The target, a bacterial YdhG-like domain-containing protein: MEQLILLENPKVALVFEAYPDHIRPKMLALRKLILETANELEDVQELEETLKWGEPSYIAKKGSTIRMDWKEKTPEHYALYFKCTSLLVTTFKDVFPDQFTYEGNRALIFKLEEKIPVRELKSCIKAALHYHKVKQLPSLGM

The starting minibinder: SSPEEVAEIRRILRAPYEQEMRATLAGYGLTPDGEDLSEAEKAIVAGHKAQLEEDVEEDLEEILQ

Predicted structure:
């Protein structure tokens, strides 16, 4: 069994440290789910953790970038973002029509007190992390 | 592909990202071409523009592979 190699950017830790105390655990929980999912995938050997537009971002060699964000202006929500030109969110809407709140073809939106459907979210994260291996499959192999 | 064809593909790819960027900036009360922006607002706009260009170039590389 090969262990996942996480290519860390120290500036990402500063972003997590800057979140308010009640927000930080929620953003760290999303990070944990991304790392757990990546570690479960045999075809994902490395994961880059970096900043895109100042937001924590996760990139695998055969994947599509996942970003996360929380904004002071809309403090009651936090989100995972996916590339809007990909098949990801459009597929998620078809597979999980009632499990998530969607924004356009780019985001899963979570309210602070919402119970996250972990199994379904990890399925979405999995599709993103090896997107280019599954983009030709029906429903991204989901 | 000729330089003209590549430029056209890039233009087509940019449109959905520009729409997304404008919607996001509107949430800050900003536009990508706004005037009299503070330094913080300029940084927000610049960051979004940089992200747009990265996304466009990634999509373009995928098409041209």
């Amino acid at each position: 069994m090969e262990q996942l190699i996480l290519l860390e950017n120290p500036k990402v830790a500063l972003v997590f440290e800057a979140y308010p105390d009640h927000i930080r655990p929620k953003m760290l929980a999303l990070r944990k789910l991304i790392l757990e999912t990546a570690n479960e995938l045999e075809d994902v050997q490395e994961l880059e953790e970096t900043l895109k537009w100042g937001e924590p971002s996760y990139i695998a060699k055969k994947g599509s970038t996942i970003r996360m964000d929380w904004k002071e202006k809309t403090p009651e929500h936090y989100a995972l973002y996916f590339k809007c030109t990909s098949l990801l969110v459009t597929t998620f809407k078809d597979v999980f029509p009632d499990q998530f709140t969607y924004e356009g073809n780019r985001a899963l939106i979570f309210k602070l007190e919402e119970k996250i459907p972990v199994r379904e979210l990890k399925s979405c994260i999995k599709a993103a992390l090896h997107y280019h291996k599954v983009k030709q499959l029906p429903s991204l192999g989901m | 592909s000729s330089p003209e064809e590549v430029a056209e593909i890039r233009r087509i790819l940019r449109a959905p990202y520009e729409q997304e960027m404008r919607a996001t900036l509107a949430g800050y009360g900003l536009t990508p071409d706004g005037e009299d922006l503070s330094e913080a607002e300029k940084a927000i706009v610049a960051g979004h523009k940089a992200q747009l260009e990265e996304d466009v170039e990634e999509d373009l590389e995928e098409i041209l592979q």

All structures and effects described here were predicted by computation, and none was confirmed by experiment.

## Candidate 1: E20K and D55N

Once E20K and D55N were made, the predicted interaction with the target was undermined. Both removed negative charge, from helices 1 and 2 respectively, but neither this candidate nor the starting design could be placed reliably on the target, so contacts offered no explanation.

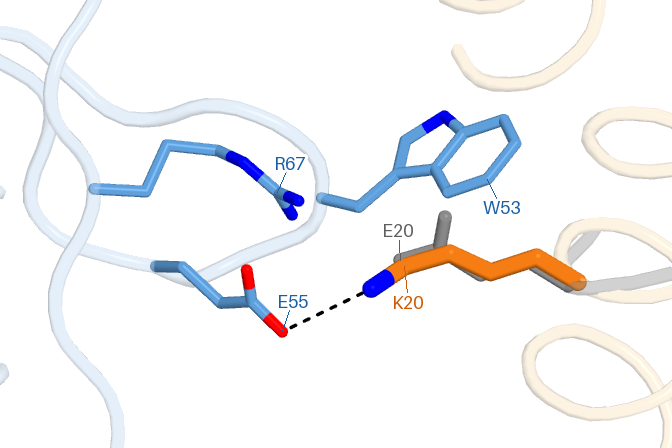
E20K, with the old binder overlaid on the new pose: old side chain gray, new one orange, and target Trp53, Glu55 and Arg67 blue. Each close-up shows one of several predicted models, with close polar atoms joined by dashes; the text counts only contacts that most of the models share.

## Candidate 2: E62D

Put simply, E62D left the binder predicted to stick about as before. The acidic side chain in helix 2 became shorter, the pose remained uncertain, and the edit was not kept.

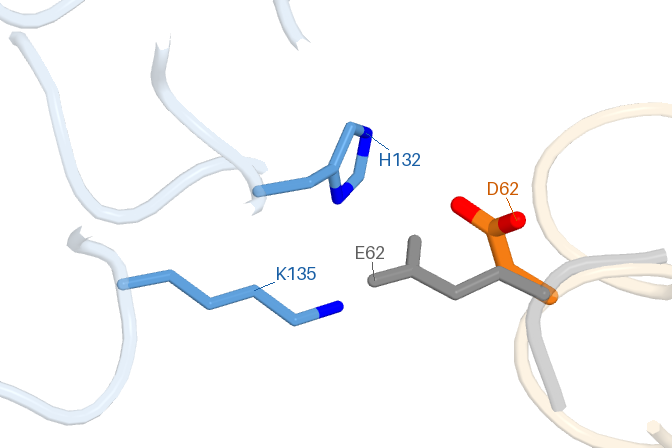
E62D beside target His132 and Lys135.

## Candidate 3: Y17T

The expected effect of Y17T on affinity was detrimental. Helix 1 lost an aromatic ring, but without a dependable pose the cause remained unclear. The starting design stayed the best so far.

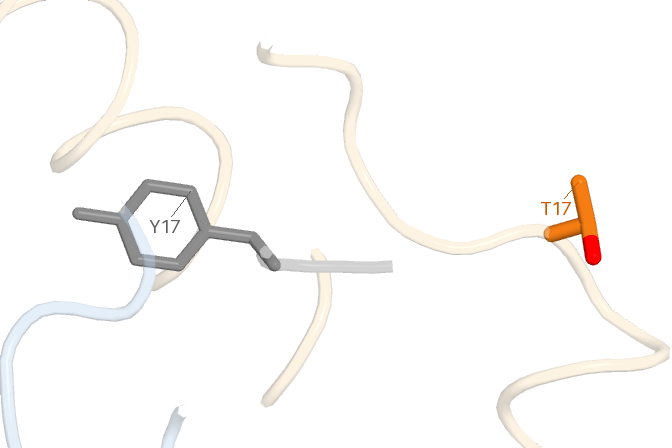
Y17T, old binder overlaid on the new pose, with no target residue near enough to draw.

## Candidate 4: G47I

Under G47I, modelled binding was far better, and the edit was carried forward. The binder now had a well-defined pose, although Ile47 made no consistent target contact. Replacing flexible glycine may have helped indirectly, by steadying helix 2.

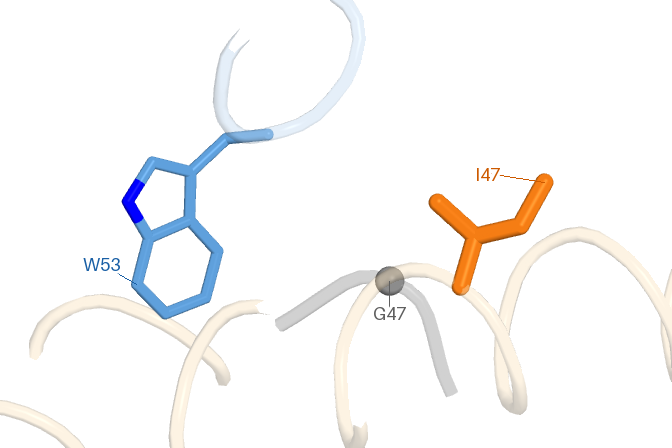
G47I with target Trp53.

## Candidate 5: Q51V

Predicted binding after Q51V was reduced. Gln51, in binder helix 2, had rested against target Lys52 and Trp53 and hydrogen-bonded to the Trp53 backbone. Valine's side chain cannot form that bond, which may explain why the binder adopted another pose, only grazing target Ile59, Ala60, Gly63 and Thr65.

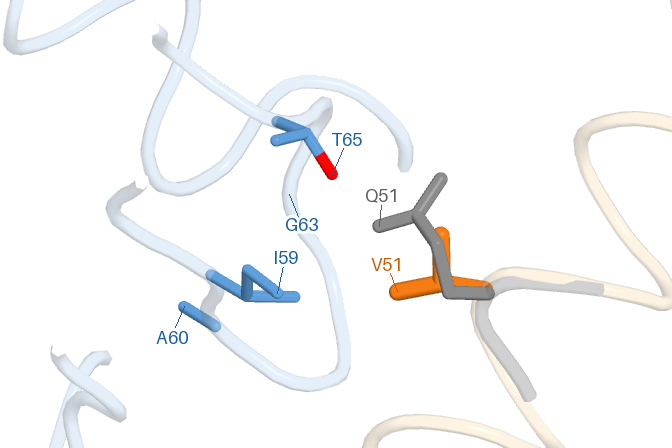
Q51V near target Ile59, Ala60, Gly63 and Thr65, old binder overlaid on the new pose.

## Candidate 6: E54Y

Once E54Y was introduced, the computed interaction weakened. Binder Glu54, in helix 2, had formed a salt bridge with target Lys52. With neutral tyrosine the pose became uncertain, suggesting that the charge pair helped position the helix.

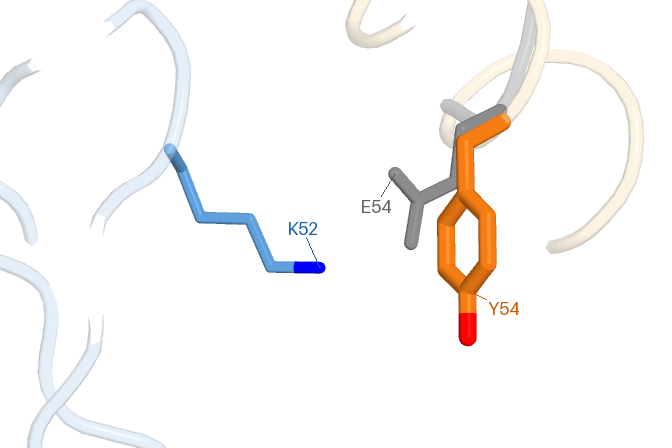
E54Y overlaid on the earlier pose, beside target Lys52.

## Candidate 7: Q51Y and L52Y

Together, Q51Y and L52Y were predicted to make the binder stick far less tightly. Binder Gln51 had bonded to the backbone of target Trp53, while neighbouring Leu52 only brushed that residue. No reliable pose remained. The added rings may have crowded the site, but their effects could not be separated.

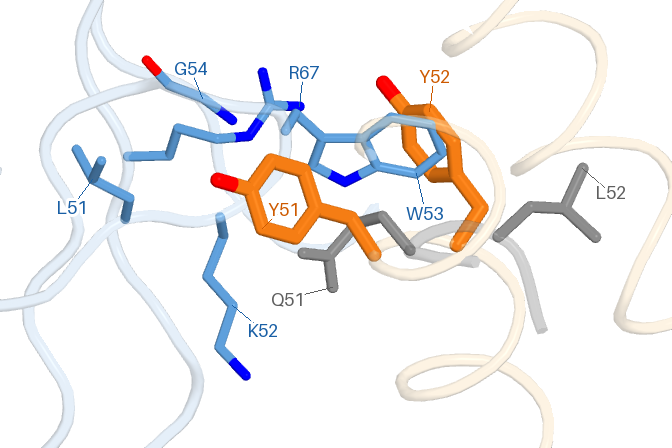
Q51Y and L52Y overlaid on the earlier pose, near target Leu51, Lys52 and Trp53.

## Candidate 8: M21V and E62D

The effect of M21V and E62D on predicted affinity was unfavorable. In binder helix 1, Val21 lay against target Trp53 as methionine had. Binder Asp62 kept the hydrogen bond and packing with target His132 but lost the salt bridge to Lys135, plausibly through its shorter reach.

Elsewhere, binder Glu20 exchanged packing against target Trp53 for Cys84, and binder Asp55 lost its hydrogen bond to Trp53. Neither edit could be blamed alone.

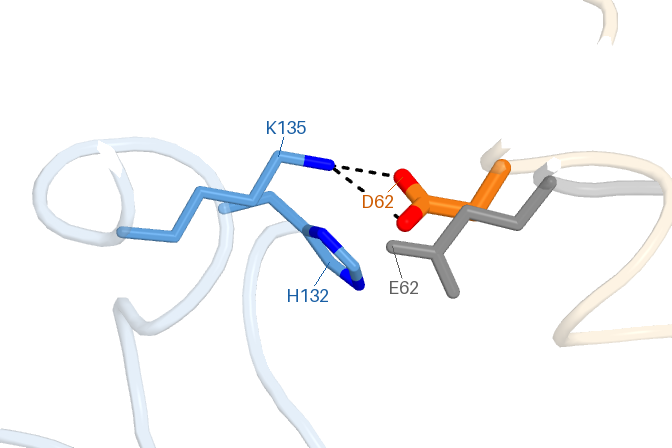
E62D with target His132 and Lys135.

## Candidate 9: D55I

Under D55I, predicted binding was worse. Isoleucine replaced the aspartate's hydrogen bond to target Trp53 with nonpolar packing. Binder His48 gained a backbone hydrogen bond with Trp53, and binder Glu62 a salt bridge to target Lys83, but these apparently did not compensate.

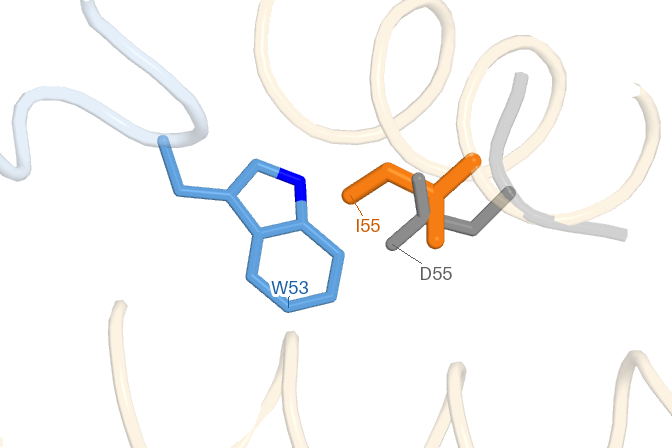
D55I beside target Trp53.

## Candidate 10: E20Y

Binding after E20Y was expected to decline. Binder Glu20 had packed against target Trp53 and Arg106 and formed salt bridges with Arg67 and Arg106. Tyrosine retained only the tryptophan contact, suggesting that this basic patch needed a negative partner.

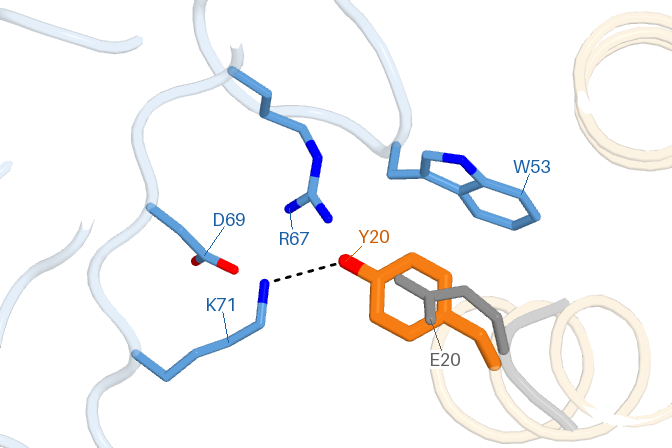
E20Y near target Trp53, Arg67, Asp69 and Lys71, old binder overlaid on the new pose.

## Candidate 11: A26S and Q51R

Once A26S and Q51R were made, the modelled interaction was weaker. In helix 1, Ser26 lost alanine's glancing contact with target Lys73. Binder Arg51 left target Lys52 and Trp53, formed salt bridges with Glu55 and Asp69, and lay against Tyr81 and Arg106, close to the like charges of Arg67 and Lys71.

The pose shifted, and binder Glu20 met target Cys84 while losing its Arg67 salt bridge and its packing with Trp53 and Arg106. Repulsion and displacement may have outweighed the new pairings.

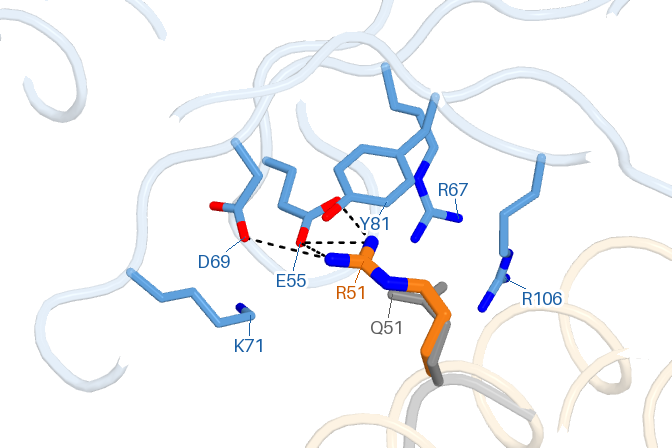
Q51R among target Glu55, Arg67, Asp69, Lys71, Tyr81 and Arg106, old binder overlaid on the new pose.

## Candidate 12: T24F and Q51Y

In short, T24F and Q51Y made the predicted grip far looser. Binder Thr24, in helix 1, and Gln51 had both touched target Trp53, and no trustworthy pose survived their replacement. Excess bulk was again a possible cause, though neither edit was tested alone.

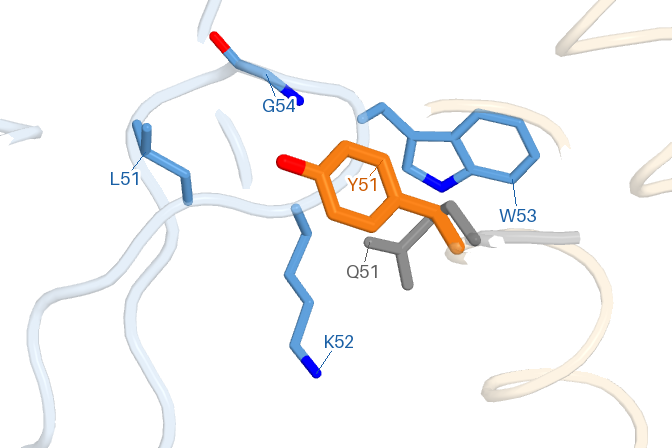
Q51Y overlaid on the earlier pose, near target Leu51, Lys52, Trp53 and Gly54.

## Candidate 13: E20V and L52I

The computed effect of E20V and L52I on affinity was detrimental, and the pose became uncertain. Valine removed the charge that had paired with target Arg67 and Arg106, whereas binder Leu52 had scarcely reached target Trp53. The result echoed E20Y, although L52I may have contributed.

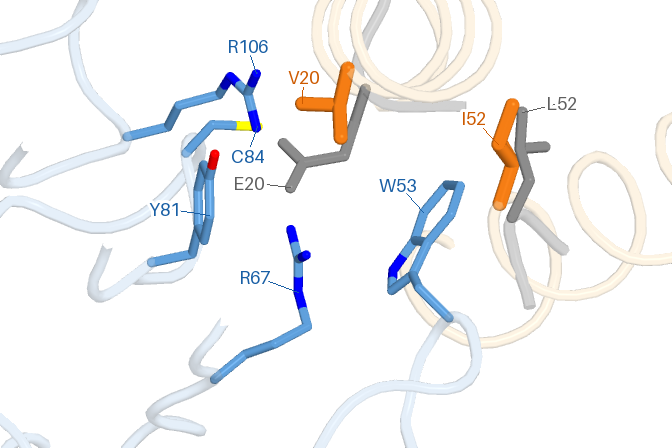
E20V and L52I with target Trp53, Arg67, Tyr81, Cys84 and Arg106.

## Candidate 14: H48N

Under H48N, predicted binding was far better, and the edit joined G47I in the best design so far. His48, in binder helix 2, had packed against target Trp53 and hydrogen-bonded to its backbone. Asn48 kept only the packing, so the contacts did not explain the gain. The smaller side chain may simply have fitted more comfortably.

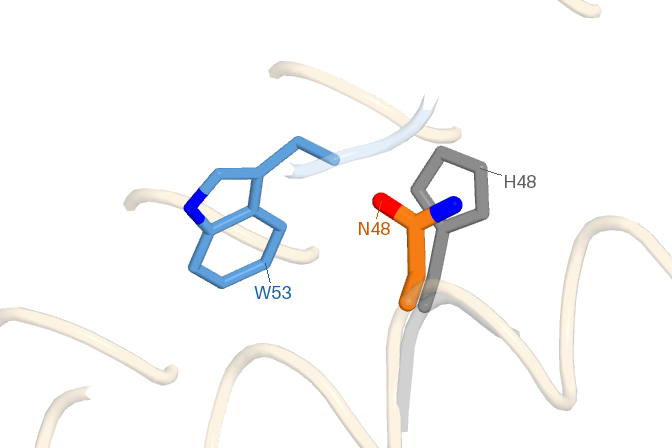
H48N beside target Trp53.

## Candidate 15: T24V and L52A

Modelled binding after T24V and L52A improved, and both edits were kept. Binder Val24 preserved threonine's contact with target Trp53, with a methyl replacing the hydroxyl. Binder Ala52 settled against that tryptophan, which leucine had only skimmed.

Binder Asp55 also gained packing with Trp53, and Glu58 a salt bridge to target Lys52. Compact nonpolar side chains may have allowed a closer fit, but the credit belonged to the pair.

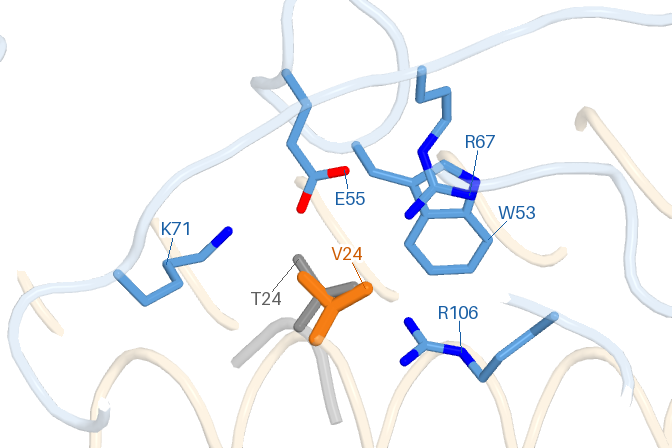
T24V with target Trp53, Glu55, Arg67, Lys71 and Arg106.

## Candidate 16: Y17N and E58Y

Once Y17N and E58Y were made, the predicted interaction was severely undermined. Binder Tyr17 had rested on target Cys84 and Thr85, hydrogen-bonding to the latter, while Glu58 in helix 2 had paired with target Lys52 and Lys83. The pose was no longer dependable, perhaps because both helices lost an anchor.

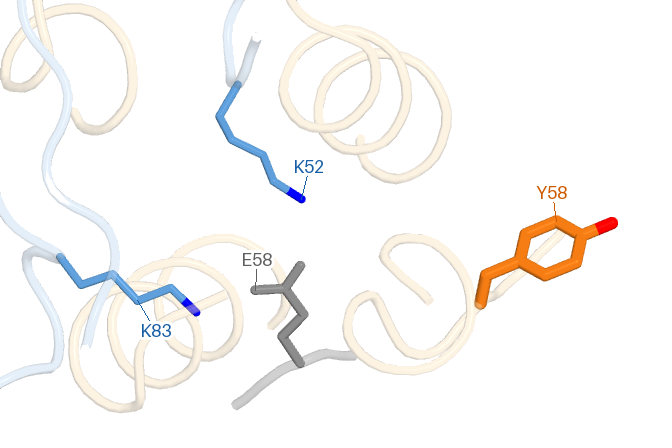
E58Y overlaid on the earlier pose, beside target Lys52 and Lys83.

## Candidate 17: N48F and E62D

Put simply, N48F and E62D were expected to make the binder stick less tightly, and neither was kept. Binder Phe48 still lay against target Trp53, but binder Asp55 lost its packing there. Asp62 again held target His132 without bridging to Lys135. Added bulk, shorter reach or both could have been responsible.

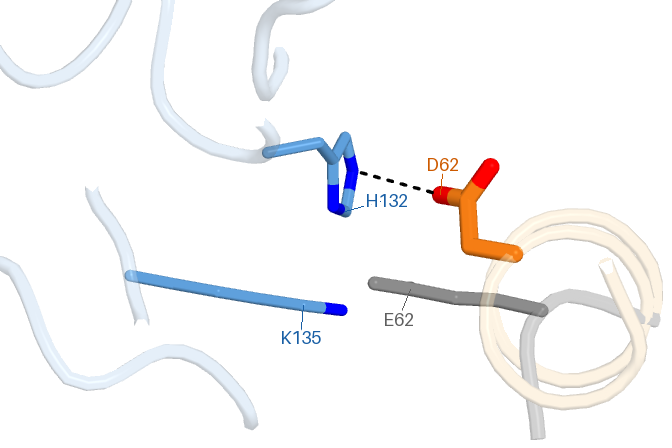
E62D near target His132 and Lys135.

## The final design

Candidate 15 was the best overall. It carried T24V, G47I, H48N and L52A, had a confidently modelled interface, and was predicted to bind far better than the starting design.

Its sequence: SSPEEVAEIRRILRAPYEQEMRAVLAGYGLTPDGEDLSEAEKAIVAINKAQAEEDVEEDLEEILQ

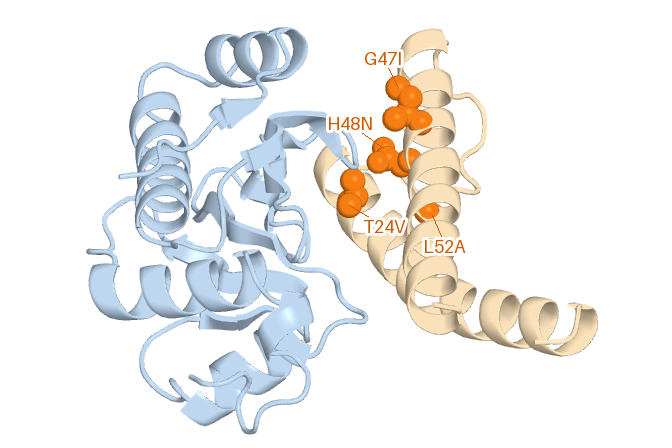
The final complex, with the target pale blue, the binder pale orange and side chains changed from the start as orange spheres.

## What the target wanted

The predictions favored a close fit around target Trp53, supplied by binder Met21, Val24, Asn48 and Ala52, with hydrogen bonds from Gln51 and Asp55. They also strongly preferred isoleucine to glycine at binder position 47, apparently for indirect support.

Around this centre, they favored acidic binder residues facing basic target residues: Glu20 with Arg67 and Arg106, Glu54 with Lys52, Glu58 with Lys52 and Lys83, and Glu62 with Lys135 and His132. Binder Tyr17 covered target Cys84 and Thr85. Never edited, binder Pro16 touched target Thr85, Tyr28 touched Lys71, and Asp59 engaged Lys83 and Thr85.

The predictions argued against removing the acids at binder positions 20, 54 or 55, or replacing Gln51. On the less direct evidence of paired edits, they also disfavored shortening Glu62, losing Tyr17 and Glu58, and placing bulky aromatic rings at positions 24, 48, 51 or 52.